# Tuning a minibinder against an Enterococcus hirae MSCRAMM protein

The target is an MSCRAMM family protein from Enterococcus hirae, possibly a single domain of it: PQTVTIEANQTVTATFKNKKQVGCLDLIKEDKETGNQSQGSARLDGAVYGLFETNGQKVKEVTLKKSGDKVTGSFENMQIMHDYYVQEVKAPEGYNLDSTKYPVNIAYAGQDKEIAVQSMTVKDQVIKGG

The starting design is a 92-residue minibinder: SNSNERVVILLKLKDDKGKKKDIELDLTDETDKLNIDSSEEVTDEDWKAFTNRVKKKLKKILKLVPGASVKIEGSVEDDGKTKEFPPVLVTA

Here is the predicted structure of the unmutated complex.
Amino acid sequence: PQTVTIEANQTVTATFKNKKQVGCLDLIKEDKETGNQSQGSARLDGAVYGLFETNGQKVKEVTLKKSGDKVTGSFENMQIMHDYYVQEVKAPEGYNLDSTKYPVNIAYAGQDKEIAVQSMTVKDQVIKGG
Amino acid sequence: SNSNERVVILLKLKDDKGKKKDIELDLTDETDKLNIDSSEEVTDEDWKAFTNRVKKKLKKILKLVPGASVKIEGSVEDDGKTKEFPPVLVTA
Repeated sequence: PQTVTIEANQTVTATFKNKKQVGCLDLIKEDKETGNQSQGSARLDGAVYGLFETNGQKVKEVTLKKSGDKVTGSFENMQIMHDYYVQEVKAPEGYNLDSTKYPVNIAYAGQDKEIAVQSMTVKDQVIKGG
Repeated sequence: SNSNERVVILLKLKDDKGKKKDIELDLTDETDKLNIDSSEEVTDEDWKAFTNRVKKKLKKILKLVPGASVKIEGSVEDDGKTKEFPPVLVTA
């Protein structure tokens, strides 16, 4: 905490340094039926997601990749308190494309955080034969 | 948010008769509002609103110390770049 001494007939300076908070959205990819395990020759890695303004303008893309036992990716440097949607733009091999627009708004995380972080699980249905 | 994180300035007052008083100036709400309002960009208007809210609290305190004034200086870091704002002088 800053200390400021205020004395009669004098001017003292109080200095405020602030850092703009940014958002980060972590995506976790799953098979709709089995969770973190793909089925057969299908693969969960390689899915591509877009981050979009509500008017449809694409802001960023991320390709989801294996990280340990999970398939993940992140959108970084997002504006907080701002409406976006996330949408799969390319399904990974062996999965149907999920065309759902998932609303996202990363809430302010308090003055002591530089990055406000949220997570979202996104799921695809495996392509089934006849 | 973290409920035990506050934005506090310790004000050490000394009046013209040598009388001392310590006041804790809590600016948590003002800082949170600035951060929320400037989520896209920190504008001069956002900063002015913030400093006006701080001025209201400071003016009450400055009535305890005749002739004192506080110059508010500030900056905001955004993506590694710093924007500095014109200083604001606060008197009782």

The site centers on two target strands, T3 to E7 and Q10 to K19, and includes loops bearing K20 and Y108. The binder's first and third strands pair with these strands through backbone hydrogen bonds, while its first helix rests against target Y108.

Every structure here, and every gain, loss or lack of change, is a computational estimate rather than a measurement. Each variant is built on and compared with the reference, the best design so far. Replacements always refer to binder residues.

## K12->Q

Problem: K12, in the first strand, lies against target T3 and pairs with the backbone of V4 and I6. What does a neutral glutamine do?

Solution: Predicted binding stays about the same. Q12 keeps those contacts and adds a hydrogen bond to target T5, so the charge seems dispensable. The reference stands.

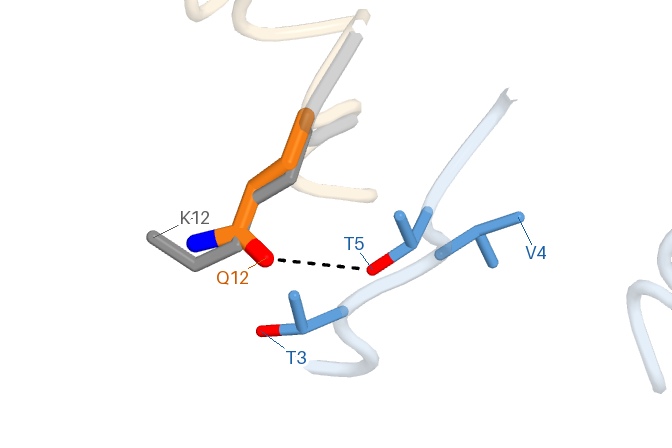
K12->Q beside target T3, V4 and T5, with the old side chain gray, the new one orange and target residues blue. Throughout, dashed lines are the polar contacts of just the one model drawn; the text goes by what most predictions agree on, which may be fewer bonds.

## V76->L

Problem: V76, in the third strand, touches target N18. Does a longer side chain matter?

Solution: Affinity is expected to hold steady, and valine stays. L76 also reaches target K19 and K20, but losses elsewhere, including binder N35's hydrogen bond to target N18, may offset that.

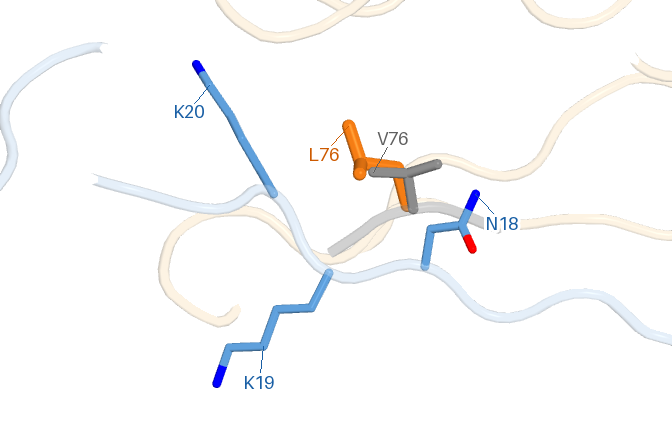
V76->L with target N18, K19 and K20.

## I9->Y

Problem: First-strand I9 nestles against target V4 and F16. How does tyrosine fare?

Solution: The replacement is predicted to be neutral and is not kept. Y9 instead touches target Q2 and hydrogen-bonds to the T15 backbone. Binder T31 and W47 take over from L27 and I72 against target F16, perhaps compensating.

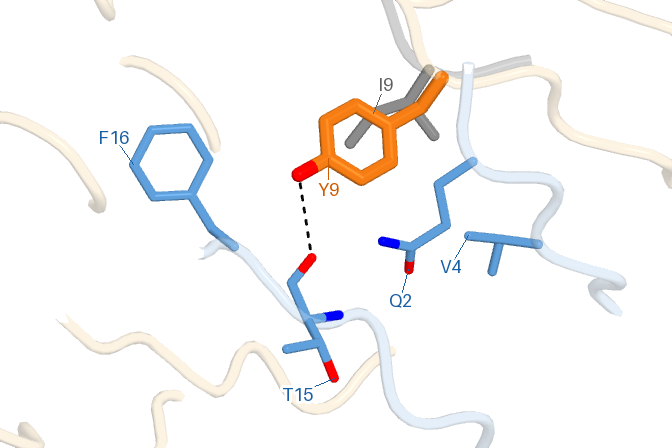
I9->Y with target Q2, V4, T15 and F16.

## D78->Q

Problem: Third-strand D78 forms a salt bridge with target K20. What happens without the charge?

Solution: This is expected to enhance affinity, and the variant becomes the reference. Q78 still rests on K20, while in the first helix T31 and D32 gain contact with target Q111, and L34 with target N18. Some other hydrogen bonds vanish, but the resettled helix may be worth more than the salt bridge.

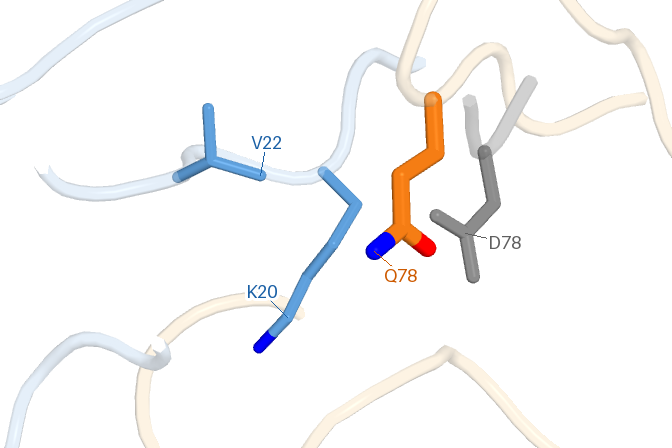
D78->Q with target K20 and V22.

## L62->I

Problem: L62, in the second helix, leans on target I6. Can its isomer stand in?

Solution: Little change in binding is predicted, so leucine remains. I62 has no lasting target contact, suggesting that the other binder residues around target I6 suffice.

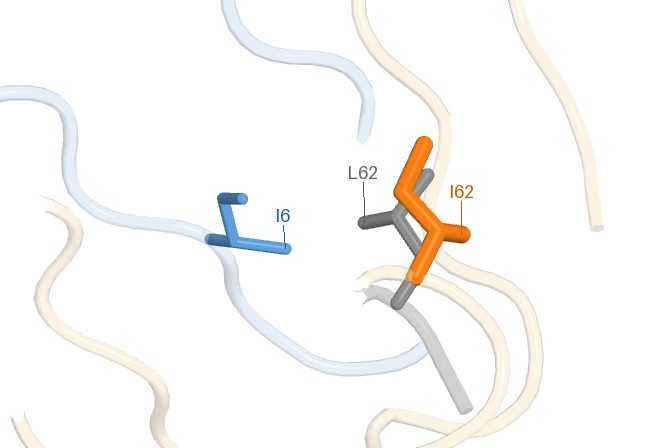
L62->I with target I6.

## I9->T + S38->N

Problem: I9 contacts target V4 and F16, and loop residue S38 hydrogen-bonds to target K20. What if both change?

Solution: The pair is predicted to weaken binding and is dropped. T9 touches target Q2 and V4 but not F16, while N38 gives up K20 and only grazes target Q79. Tyrosine at 9 also left F16 without a predicted penalty, so that loss alone is an incomplete explanation, and neither replacement is isolated.

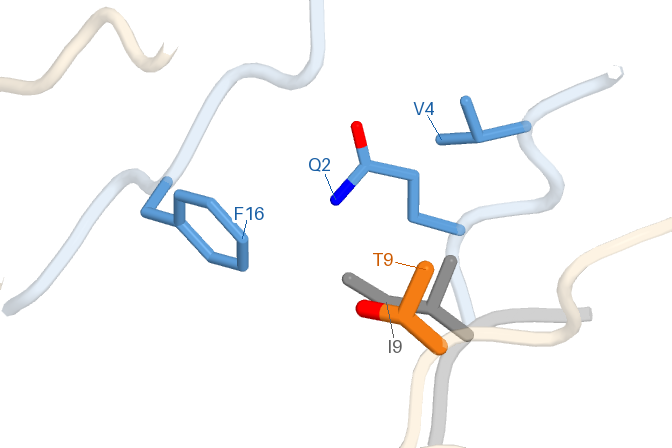
I9->T with target Q2, V4 and F16.

## S69->P

Problem: Third-strand S69 pairs with the backbone of target Q10 and V12 and hydrogen-bonds to T11. What does proline do here?

Solution: It is expected to reduce affinity sharply and is discarded. The variant has no reliable modelled pose, so its contacts are unknown. Proline lacks the backbone NH used in strand pairing, a likely cause.

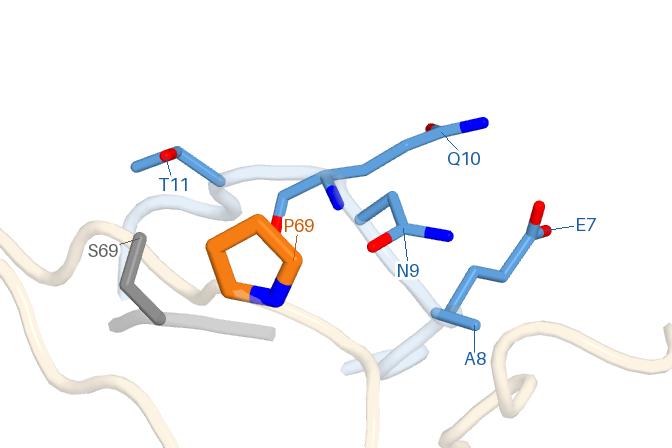
S69->P laid onto the earlier design's pose, with target E7, A8, N9, Q10 and T11.

## K14->R + N35->Q

Problem: First-strand K14 pairs with the backbone of target I6 and A8. N35, in the first helix, touches target K20 and Y108 and hydrogen-bonds with K19, K20 and Q21. What do two conservative replacements bring?

Solution: Together they are predicted to boost binding, giving a new reference. R14 keeps the pairing and adds contact with target E7, a plausible partner for arginine. Q35 lets go of target K20 but retains Y108 and the bonds to the K19 and Q21 backbone. Either replacement could be responsible.

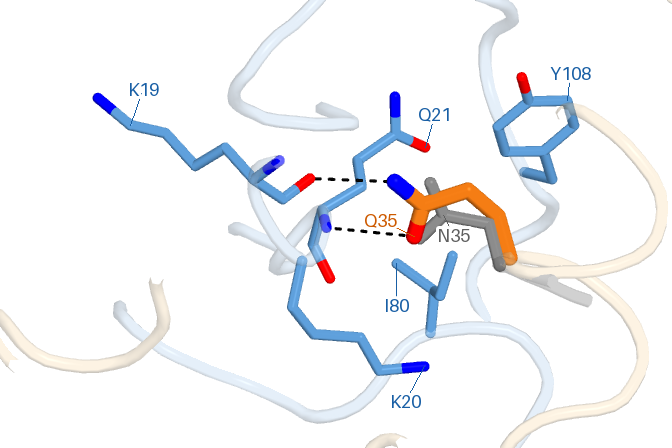
N35->Q with target K19, K20, Q21, I80 and Y108.

## V42->I

Problem: Loop residue V42 only brushes target K20. Does an extra carbon count?

Solution: Expected affinity hardly moves, and the reference is unchanged. I42 does settle against K20, but this peripheral contact apparently adds little.

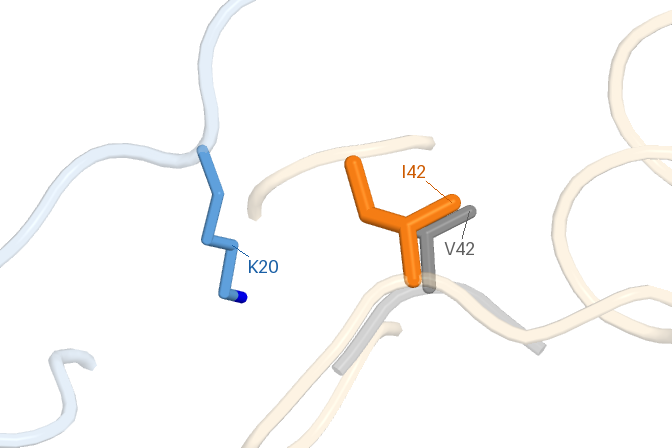
V42->I with target K20.

## A68->H + K71->F

Problem: Loop residue A68 skims target I6, E7, N9 and Q10. Third-strand K71 touches target T13 and pairs with V12 and A14. How do two rings fit?

Solution: A large drop in affinity is predicted, and neither is kept. H68 presses on target I6 and A8, and F71 adds target T11. Meanwhile, binder L62 and V65 lose target I6, and R14 loses its backbone bond to target A8. Crowding by histidine could explain this, though it is not tested alone.

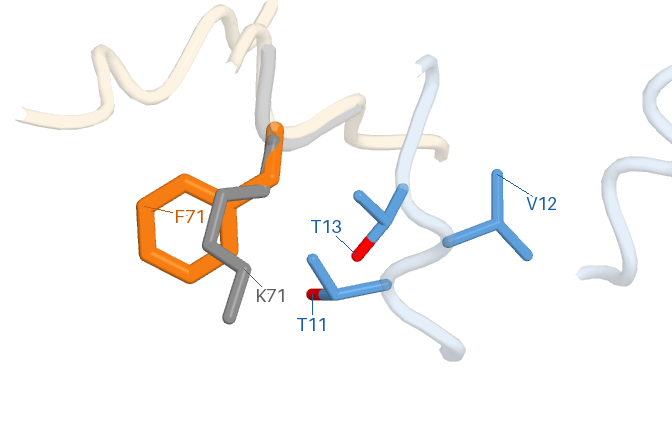
K71->F with target T11, V12 and T13.

## E5->W + V76->L

Problem: Loop residue E5 touches target Q111 and the like-charged D112, while V76 now contacts target K20. What do larger hydrophobic residues do?

Solution: The combination is predicted to diminish binding and is set aside. W5 meets target K19, K20 and Q111, and L76 spans N18 to K20. Binder S3 and V7 lose their respective holds on target D112 and Q111. Since V76->L alone was neutral on an earlier reference, tryptophan displacing this loop is the likelier cause.

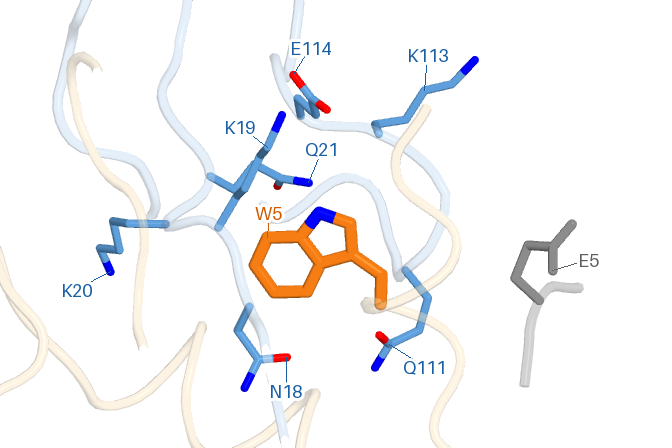
E5->W, with the old binder laid onto the new pose, beside target N18 to Q21, Q111, K113 and E114.

## S3->N

Problem: S3, near the N-terminus, touches target G110 and hydrogen-bonds to D112. Can asparagine substitute?

Solution: Binding is predicted to be about equal, so serine stays. N3 only grazes target A109 and G110, suggesting that the bond to D112 matters little by itself.

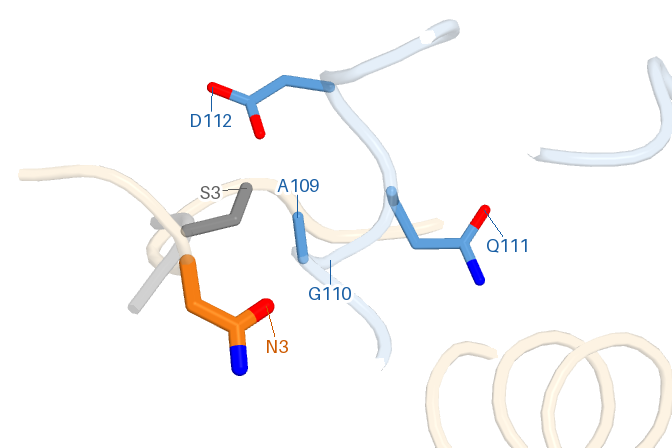
S3->N with target A109, G110, Q111 and D112.

## I36->M + K71->I

Problem: I36, in the first helix, rests on target Y108, and K71 lies over target T13. What changes with methionine and isoleucine?

Solution: No appreciable effect on affinity is expected, and the reference holds. M36 adds target M81, while I71 trades target T13 for T11 and keeps its backbone pairing. Lysine therefore seems unnecessary at 71.

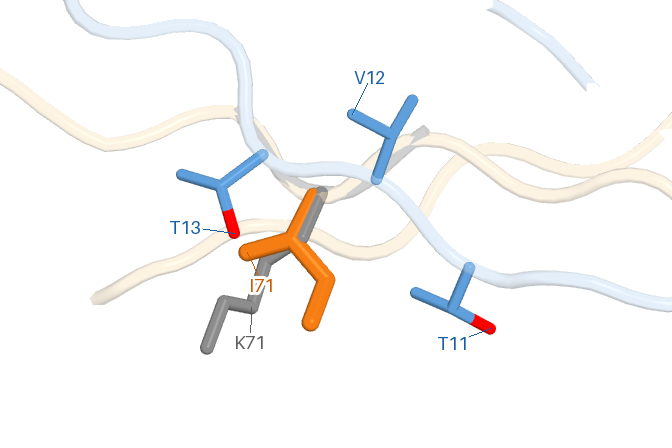
K71->I with target T11, V12 and T13.

## R14->H

Problem: R14 pairs with target I6 and A8 and lies against E7. How does histidine compare?

Solution: The two are level in predicted binding, and arginine is retained. H14 preserves those contacts and adds target T5, so a full positive charge appears optional.

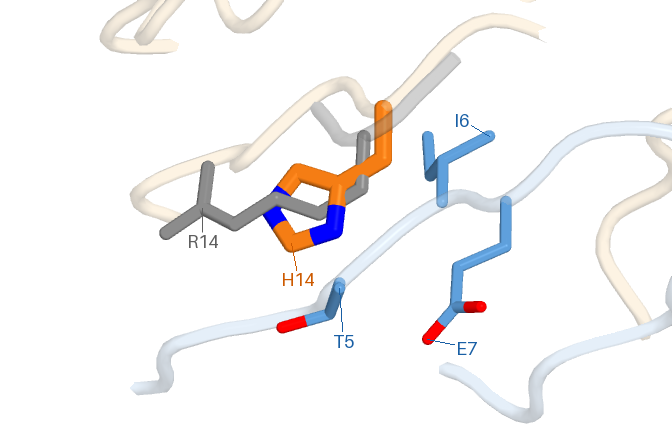
R14->H with target T5, I6 and E7.

## T51->S

Problem: T51, in the second helix, makes no persistent target contact. Does removing a methyl group matter?

Solution: The replacement is expected to leave affinity much as it is and is not adopted. S51 also stays clear of the target, consistent with a position outside the interface.

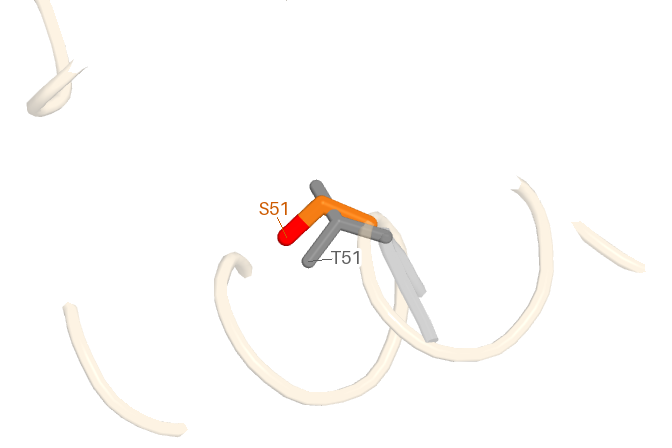
T51->S, with no target residue close enough to draw.

## E77->F

Problem: Third-strand E77 pairs with target N18 and K20 and forms a salt bridge with K19. What does phenylalanine do instead?

Solution: The predicted effect is neutral, so glutamate remains. F77 keeps the pairing and lies along K19, where contact with the lysine's carbon chain may make up for the salt bridge.

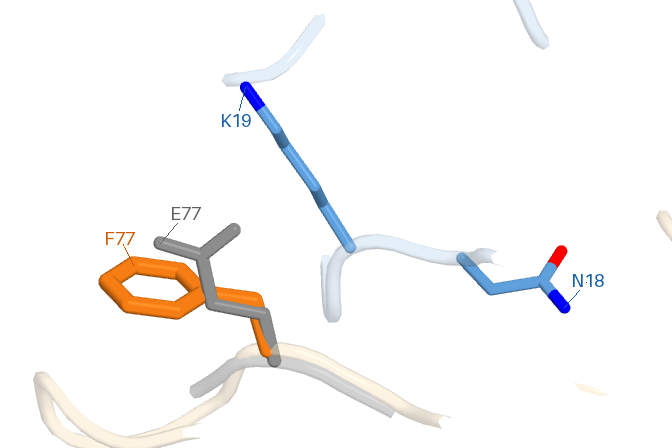
E77->F with target N18 and K19.

## F50->K + V70->T

Problem: Second-helix F50 covers target F16, and third-strand V70 meets target I6. What happens when both turn polar?

Solution: This variant is predicted to weaken binding greatly and is rejected. K50 merely brushes target N18, and T70 makes only faint contact with target I6, V12 and A14. Lost hydrophobic packing is the probable reason, although each replacement's share is unknown.

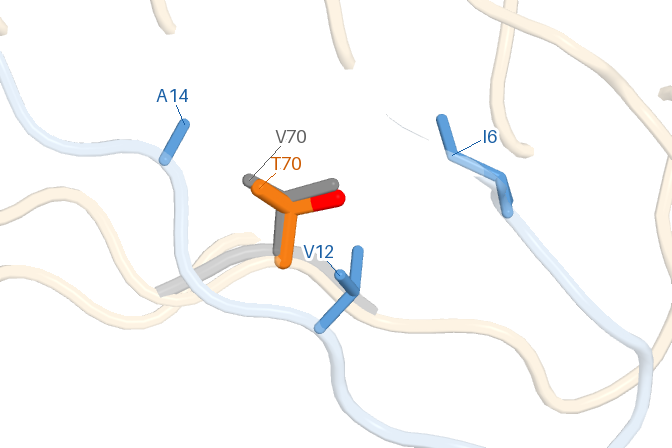
V70->T with target I6, V12 and A14.

## L34->R

Problem: L34, in the first helix, now has only glancing contact with target N18. What does arginine do there?

Solution: Affinity is expected to fall steeply, so leucine stays. R34 grazes target K20, and binder S3, E5 and V7 lose contacts with target Q111 and D112. The local contacts explain little. Repulsion from K20 or disturbed helix packing may be involved.

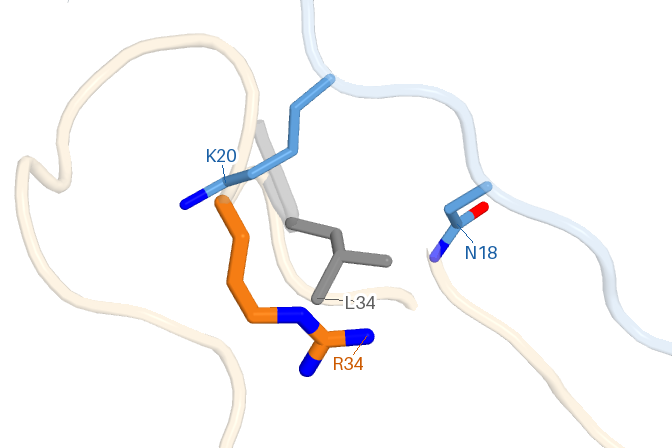
L34->R with target N18 and K20.

## D32->Y

Problem: D32, in the first helix, rests on target Y108 and hydrogen-bonds to both Y108 and Q111. Can tyrosine take its place?

Solution: The replacement is predicted to diminish binding severely and is not carried forward. Y32 still touches Y108 but makes neither hydrogen bond, and binder T31 loses target Q111. Ring contact apparently cannot replace a compact hydrogen-bond acceptor here.

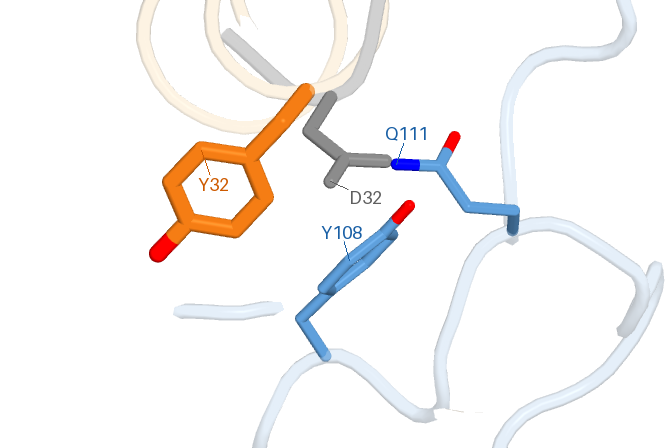
D32->Y with target Y108 and Q111.

## The final design

The best design carries K14->R + N35->Q + D78->Q: SNSNERVVILLKLRDDKGKKKDIELDLTDETDKLQIDSSEEVTDEDWKAFTNRVKKKLKKILKLVPGASVKIEGSVEQDGKTKEFPPVLVTA

It is predicted to bind far more strongly than the starting design, with a confidently modelled interface.

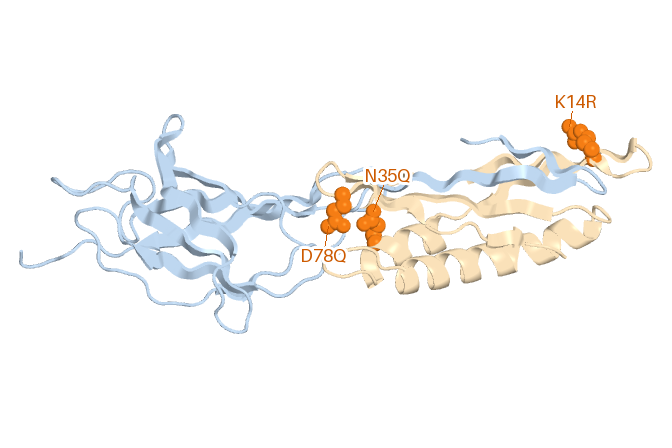
The final complex, with the target pale blue, the binder pale orange and side chains that differ from the start as orange spheres.

## What this target wants

The predictions favor a binder that pairs with both target strands, here through positions 10 to 14 and 69 to 77. Several side chains along these stretches can vary, including those at 12, 14, 71 and 77, probably because the backbone does much of the work.

They also favor hydrophobic cover for target I6, supplied by binder L11, L13 and V70, and for target F16, supplied by binder I9, F50 and I72. In the first helix, they favor aspartate at 32 to hydrogen-bond with target Y108 and Q111, and leucine over arginine at 34. Glutamine is preferred to aspartate at 78, beside target K20, and Q35 is favored in combination with R14.

The replacements to avoid, by these predictions, are proline at 69, tyrosine at 32 and arginine at 34. Also disfavored, though tested only as pairs, are polar residues at 50 and 70, rings at 68 and 71, T9 with N38, and W5 with L76. Extra contacts or salt bridges alone are a poor guide to predicted affinity at this site.